# Swapping side chains on a nanobody against a Rosistilla response regulatory domain

How can a binder cover a surface where charged and oily side chains sit next to each other? Burying nonpolar groups is favorable, but burying a charge or a backbone carbonyl strips away its water, which is costly unless a partner takes the water's place. This site, on a response regulatory domain-containing protein from Rosistilla, presents that mixture across helices, strands and loops.

Target sequence: MMPHALLLSTDLFFASRIKSAATEAGYEMSMGKSVEKVTLKDDLRVVIVDLATTGSTVEAISEHIHQQTPTAKLIAFGPHVQTGRLDAAREAGFDLVLTRGQLDRGLSQLFPEL

Starting nanobody: EVQLVESGGGLVQAGGSLGLSCSASGLTFSDYSFGWYRQAPGKQREFVARIFGNGVTIYADTVKGRFTISRDNAKNTVYLQMNSLKPEDTAVYYCSSHLIFVPDYWGQGTLVTVSS

The two are predicted to dock like this:
């Protein structure tokens, strides 16, 4: 069974780049907008949240993932100027919170090694 | 070698309190978040609480308001204070360490039995 990643985003530019990195790392990736409306796949290892376009609050995402698949890593990213959103994700218990620039620079290393 | 060692489990009456400890060695404690998980007989392991390096805490709905997770970075120890215990809290409790690009480490568990 292949490891799975979930991306919560509606931004097709970032989604395309993140999916390419997931494929290179050996991950299958599912995509959605709101955490409540997606099916959490077996062997979900990482959830990546686009703070600018997700349909769920960071609190709702954190609560849902910790309850349903608590070993999955939670990563958020967003525009560097939106410090309030970045801080809210940190306060909600995400494992990693990145600016868009940091995501771009670390894209190949975003997925946990198998 | 990373080791997580839970202690403090035992038998306690419903309505009582019990404190668990998790001693961590072989890692840079301040870099990690830590979690408590539990597994009752015949059930899947479930999330109880998590504490991050910046002090943020998260609780499962079933324990919110009754349990408190804390950490002491000087003693490399994570705690779980359990109050108002119920028979459904009976389980083996596990401590786990979490760092974003590092495999999770798990302790051997400590048994908590809550009797009516």
């Amino acid at each position: 069974m292949m490891p799975h990643a979930l991306l919560l985003s509606t931004d097709l530019f970032f989604a395309s780049r993140i999916k390419s990195a997931a494929t290179e790392a050996g991950y299958e990736m599912s995509m959605g907008k709101s955490v409540e409306k997606v099916t959490l796949k077996d062997d979900l290892r990482v959830v990546i949240v686009d703070l600018a376009t997700t349909g769920s609050t960071v609190e709702a995402i954190s609560e849902h993932i910790h309850q349903q698949t608590p070993t999955a890593k939670l990563i958020a990213f967003g525009p560097h100027v939106q410090t309030g959103r970045l801080d809210a994700a940190r306060e909600a218990g995400f494992d990693l919170v990145l600016t868009r620039g940091q995501l771009d620079r670390g894209l190949s290393q975003l997925f946990p090694e198998l | 070698e990373v080791q997580l060692v839970e202690s403090g489990g035992g038998l306690v009456q419903a309505g009582g309190s019990l404190g668990l400890s998790c001693s961590a060695s072989g890692l840079t404690f301040s870099d990690y978040s830590f979690g408590w998980y539990r597994q009752a007989p015949g059930k899947q392991r479930e999330f109880v609480a998590r504490i991050f390096g910046n002090g943020v805490t998260i609780y499962a709905d079933t324990v919110k308001g009754r349990f408190t997770i804390s950490r002491d970075n000087a003693k490399n120890t994570v705690y779980l204070q359990m109050n108002s215990l119920k028979p459904e809290d009976t389980a083996v409790y596990y401590c786990s360490s979490h760092l974003i690009f590092v495999p999770d480490y798990w302790g051997q568990g400590t048994l908590v039995t809550v009797s009516s």

Numbering runs sequentially along each chain, with no antibody scheme. Target residues are labelled as such, and all others belong to the binder. All structures and binding effects here are computed estimates that only experiments could confirm. Each variant is built on and compared with the template, the best design so far, and replaces it only if predicted to be better.

## H98R+I100V

What affinity change is expected for H98R+I100V? An increase, so this variant becomes the template.

In CDR3, H98 only grazes target K73. R98 lies against target K73 and D95, forms a salt bridge with the latter, and hydrogen bonds to the backbone of target P70, T71 and A72. Arginine's reach and many donors plausibly suit this loop, though R50 loses its own bridge to target D95. The smaller V100 gives up packing on target K73 but keeps target I75, D95 and L96. F101 gains a backbone hydrogen bond to target E113, and V102 one to target K73. Neither swap can take sole credit.

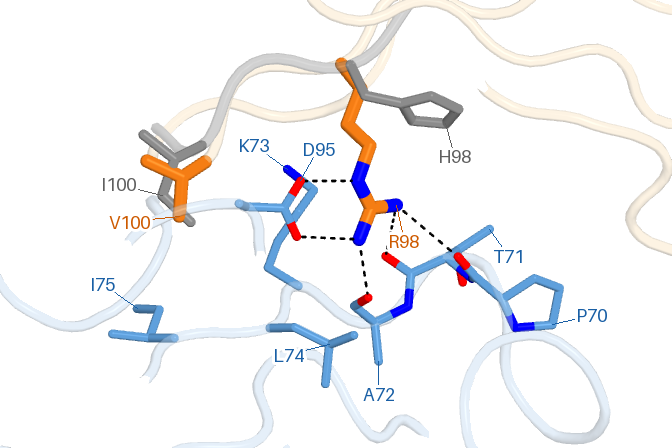
H98R+I100V beside target P70, T71, A72, K73, I75 and D95, with old side chains gray, new ones orange and target residues blue. Throughout, dashed lines are the polar contacts of just the one model drawn; the description keeps to bonds found in a majority of the models.

## I58W+D104H

Might I58W+D104H make this a weaker binder? Yes, the prediction is much weaker.

I58 in CDR2 rests on target H66 and G93, while D104 in CDR3 forms a salt bridge with target K73. The variant has no reliable modelled placement. Histidine removes the negative charge and tryptophan adds bulk, so either could be responsible.

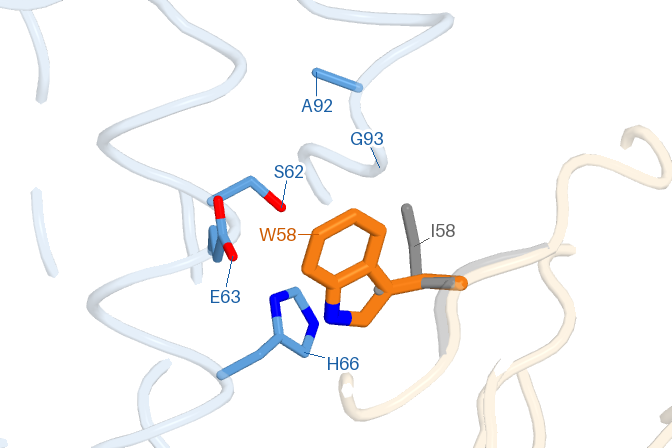
I58W overlaid on the template's pose, near target S62, E63, H66, A92 and G93.

## P103W

Does P103W strengthen predicted binding? No, it weakens it greatly.

P103 in CDR3 only brushes target E113, yet with tryptophan there the complex cannot be modelled confidently. Proline restricts the backbone, so it may hold the loop in shape. Alternatively, the large indole ring may not fit.

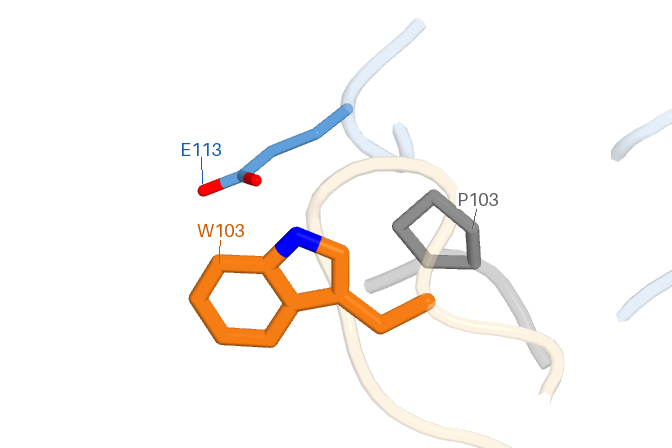
P103W overlaid on the template's pose, near target E113.

## L99G+F101M

If we order L99G+F101M, should we expect better or worse binding? Much worse.

G99 preserves the backbone hydrogen bond that L99 makes to target K73. M101 touches target Q109 but loses phenylalanine's packing on target L96 and L110 and its backbone bond to target E113. V100 also leaves target I75. Two flexible residues may loosen CDR3.

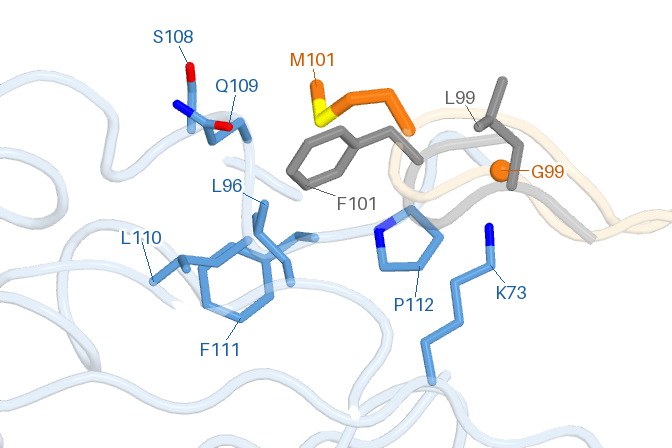
L99G+F101M near target K73, L96, Q109 and L110.

## T57I+V102E

Suppose T57I+V102E were introduced: what would happen to binding? It would likely improve, and both swaps enter the template.

Neither residue at CDR2 position 57 touches the target steadily, and E102 keeps valine's backbone hydrogen bond to target K73. Framework Y37 replaces R98 in bonding to the backbone of target P70, and I58 shifts from target H66 to A92. Glutamate might complement the nearby lysine, but no new salt bridge appears, and the contacts leave the gain unexplained.

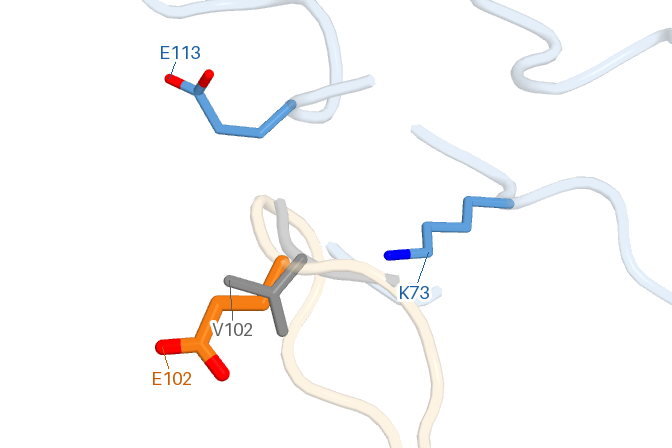
V102E near target K73 and E113.

## V56Y+F101Y

What affinity change is expected for V56Y+F101Y? A large decrease.

In CDR2, Y56 rests on target E91 just as valine does. Y101 keeps target L96 and Q109 but loses target L110 and the backbone bond to target E113. Its hydroxyl may sit poorly among leucines, although Y56 could contribute too.

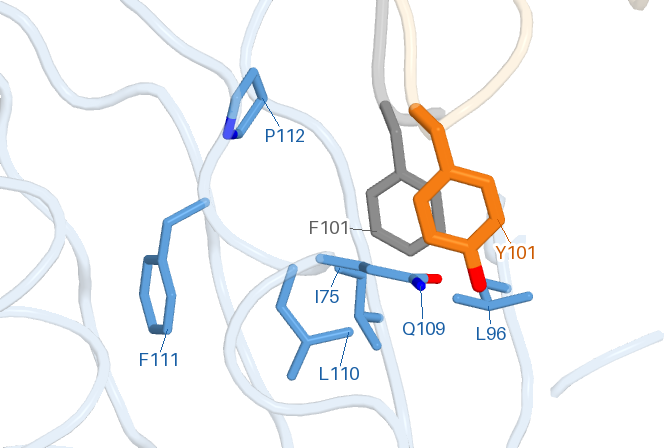
F101Y near target L96, Q109 and L110.

## F101L+D104N

Would F101L+D104N leave us with a weaker binder? Yes, far weaker by prediction.

The template's F101 covers target L96, Q109 and L110, and D104 pairs with target K73. Leucine shrinks the first side chain, and asparagine neutralizes the second. No dependable complex emerges, and this variant alone cannot separate the two effects.

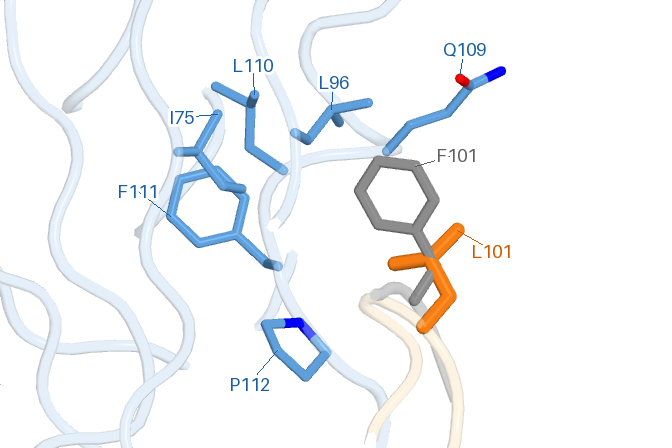
F101L near target I75, L96, Q109 and L110.

## F52N

Does F52N strengthen binding? No, modelled binding gets weaker.

F52 in CDR2 lies against target G93 and F94, whereas N52 makes no lasting contact. Glycine leaves the backbone exposed, offering a surface that a flat ring probably covers better than a short amide. Y37 also loses its bond to target P70, and new contacts from F47 to target P70 and R50 to target H66 do not appear to compensate.

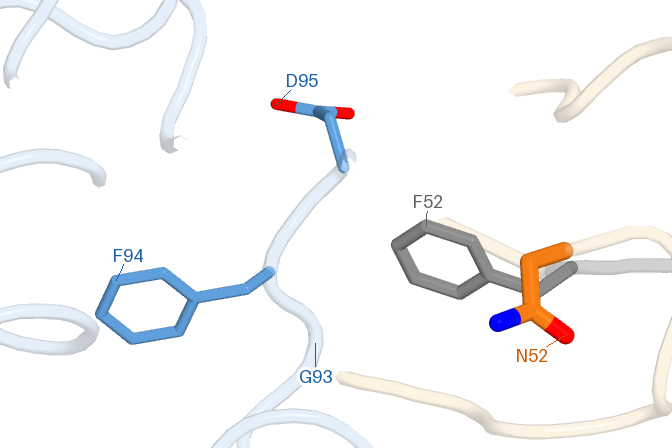
F52N near target G93, F94 and D95.

## R98Y+V100I

Is R98Y+V100I expected to bind better or worse than the template? Far worse.

R98 bridges to target D95 and bonds to the backbone of target T71, while V100 sits on target I75, D95 and L96. The variant finds no convincing position. Tyrosine cannot supply a positive charge, which seems a bigger disturbance than isoleucine's extra carbon.

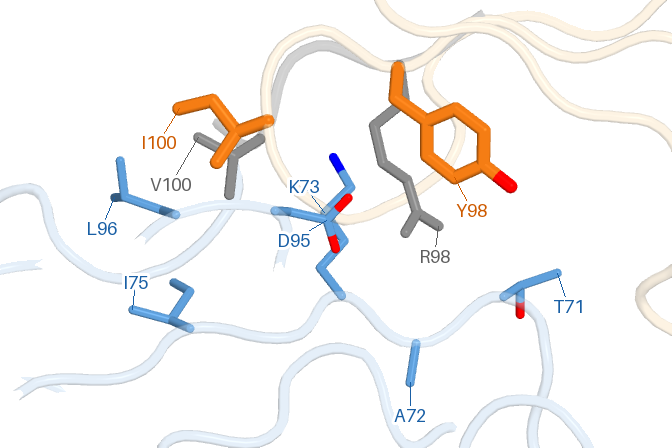
R98Y+V100I overlaid on the template's pose, near target T71, K73, I75, D95 and L96.

## F52W+R98N

Suppose we made F52W+R98N: how would binding respond? It would probably weaken sharply.

Again the placement is uncertain. Asparagine can donate hydrogen bonds but lacks arginine's reach and its charge for target D95. Tryptophan also enlarges the ring facing target G93 and F94, so the cause remains ambiguous.

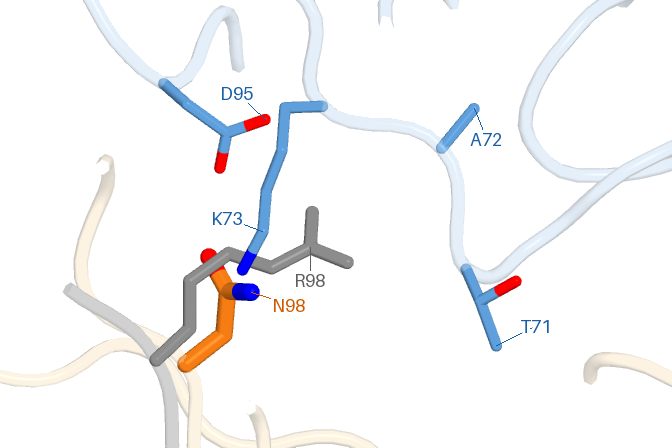
R98N near target T71, A72, K73 and D95.

## V56E+D104N

What is the expected affinity change for V56E+D104N? A steep decrease.

No trustworthy arrangement is found. E56 puts a negative charge where valine touches target E91, inviting repulsion, and N104 removes the charge paired with target K73. Either could hurt.

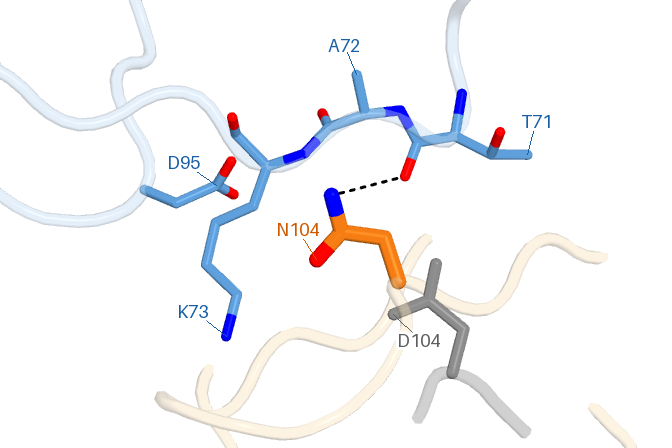
D104N near target T71, A72, K73 and D95.

## F101L

Might F101L alone weaken the binder? It is predicted to strengthen it, and L101 joins the template.

Leucine gives up target L96 and L110 while retaining target Q109 and the backbone bond to target E113. Lost packing does not explain a gain, though a smaller side chain may seat the loop more comfortably. Since F101L+D104N fared so badly on the same template, that loss now points to D104N, probably through its missing charge.

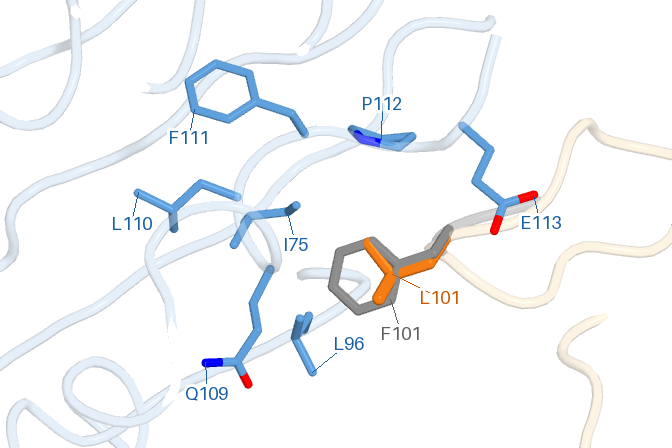
F101L near target L96, Q109, L110 and E113.

## V100I+L101F

Does V100I+L101F tighten binding? No, computed binding gets weaker.

I100 adds packing on target K73, and F101 recovers target L96 and L110, so touching more of the target is no guarantee of improvement. Undoing F101L could account for the decline by itself, leaving isoleucine's effect unclear.

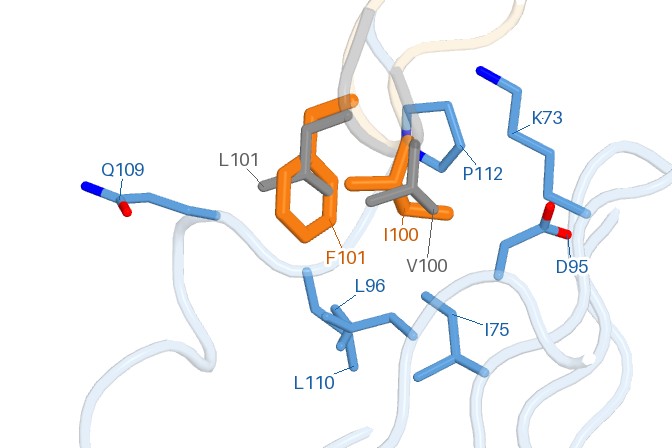
V100I+L101F near target K73, I75, D95, L96, Q109 and L110.

## R98H+V100I

Before ordering R98H+V100I, should we expect a gain or a loss? A large loss.

Restoring these starting residues leaves the binder without a credible placement. Histidine is shorter than arginine and mostly neutral, so it is a poor substitute opposite target D95. Because I100 still permits a modelled complex in the preceding variant, suspicion falls mainly on losing R98.

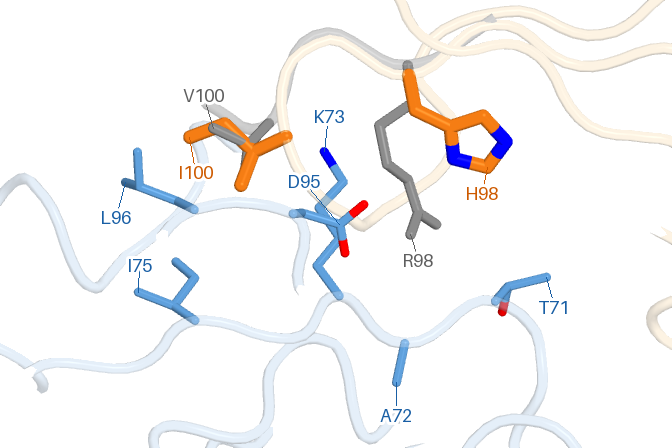
R98H+V100I overlaid on the template's pose, near target T71, K73, I75, D95 and L96.

## I58W+P103Q

Suppose I58W+P103Q were introduced: what would follow? Binding would probably fall a long way.

W58 keeps target A92 and trades target G93 for S62, E63 and H66. Q103 gains a hydrogen bond to the backbone of target L114, which proline merely brushes. These new contacts do not explain the drop. Losing proline's rigidity or accommodating tryptophan might, and both positions have figured in earlier predicted losses.

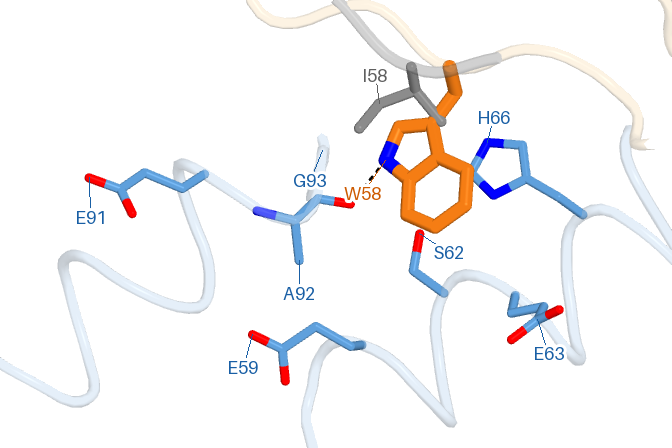
I58W near target S62, E63, H66, A92 and G93.

## R50Y+L101M

What affinity change is expected for R50Y+L101M? A large decrease.

R50 in CDR2 now scarcely reaches target D95, while L101 holds target Q109 and E113. The variant's position is unresolved. Tyrosine removes a positive charge near an aspartate and methionine adds flexibility, but neither effect is isolated.

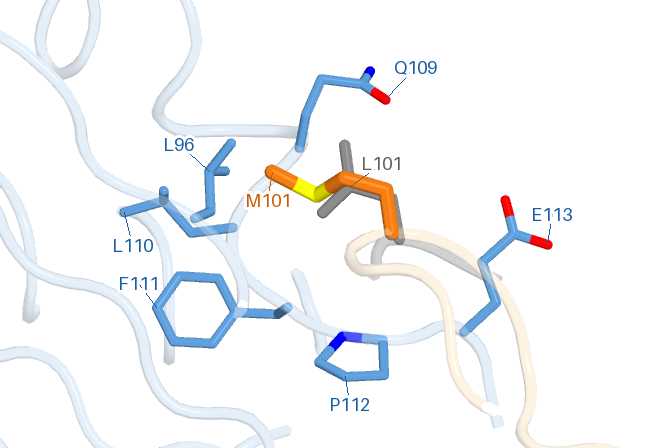
L101M near target L96, Q109, L110 and E113.

## V100T+L101I

Could V100T+L101I make a weaker binder? Yes, a much weaker one in the prediction.

T100 keeps valine's backbone bond to target K73 but loses its packing on target I75, D95 and L96. The two are similar in shape, suggesting that the hydroxyl suits this patch poorly. However, I101 also loses the backbone bond to target E113 while touching target Q109 and P112. R50 regains its bridge to target D95, evidently without making up the difference.

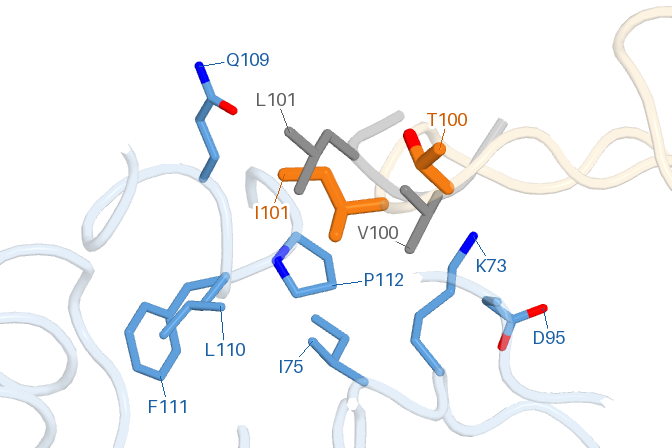
V100T+L101I near target K73, I75, D95, Q109 and P112.

## L99F+L101V

Does L99F+L101V strengthen binding? No, it is predicted to weaken it.

L99 hardly meets target K73 in this template, whereas F99 makes a backbone hydrogen bond to it. V101 keeps leucine's contacts with target Q109 and E113. The contacts offer no clear reason for the decline.

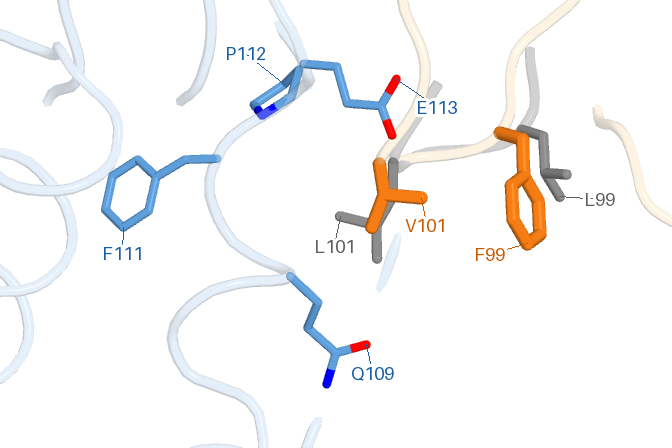
L99F+L101V near target Q109, F111, P112 and E113.

## V100L+L101P

Would an order of V100L+L101P be expected to bind better or worse? Neither, it comes out about the same, so the template stays.

L100 keeps target I75 and exchanges packing on target D95 and L96 for K73 and P112. P101 leaves target Q109 to lie against target E113, preserving the backbone bond there. Positions 100 and 102 both lose their backbone bonds to target K73. Fresh packing and a stiffer loop may offset those losses.

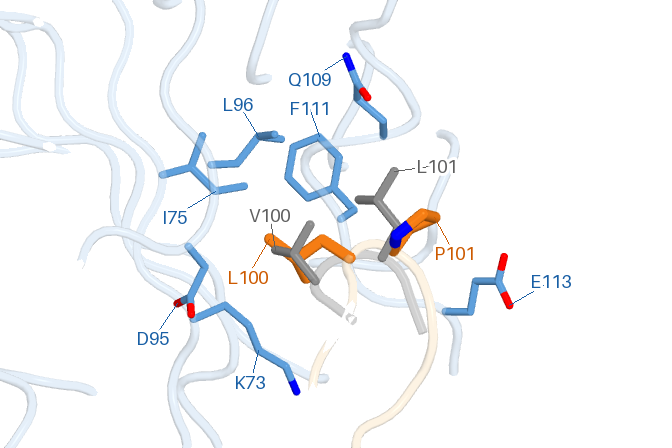
V100L+L101P near target K73, I75, D95, L96, Q109 and E113.

## What this target wants from a binder

The best design carries T57I+H98R+I100V+F101L+V102E. It has a confidently modelled interface and is predicted to bind far better than the start.

Final nanobody: EVQLVESGGGLVQAGGSLGLSCSASGLTFSDYSFGWYRQAPGKQREFVARIFGNGVIIYADTVKGRFTISRDNAKNTVYLQMNSLKPEDTAVYYCSSRLVLEPDYWGQGTLVTVSS

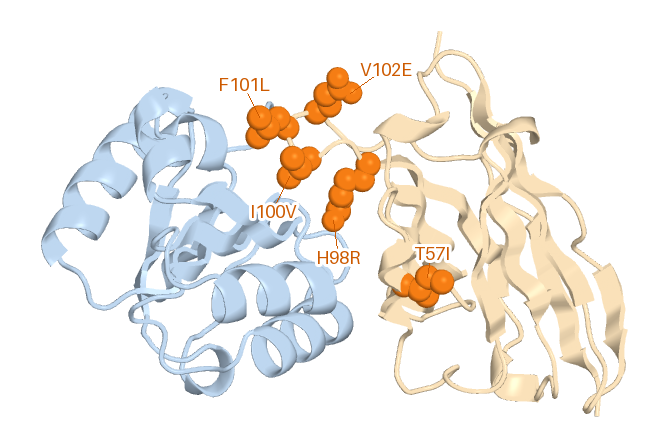
The final complex, with the target pale blue, the binder pale orange and side chains that differ from the start as orange spheres.

The predictions favor a CDR3 that matches both charges at the site's center: R98 for target D95 and the neighboring loop backbone, and D104 for target K73. Between them, they favor a nonpolar residue such as valine at 100, over target I75 and L96, and leucine rather than phenylalanine at 101. Leucine at 100 with proline at 101 is a comparable alternative. The backbone bond to target E113 persists in every improved design, although it is not sufficient. P103 seems worth keeping, while I57 and E102 are supported only as a pair.

In CDR2, the predictions favor the ring of F52 over target G93 and F94, with V56 and I58 covering target E91 to G93. Framework Y37, F47 and W106 complete the interface against target H66, P70 and T71.

The clearest things to avoid are neutralizing D104, putting tryptophan at 103 and replacing F52 with a small polar residue. Paired swaps also argue, less directly, against replacing R98, enlarging I58 or making position 100 polar. Added contacts alone are a poor guide to predicted affinity here.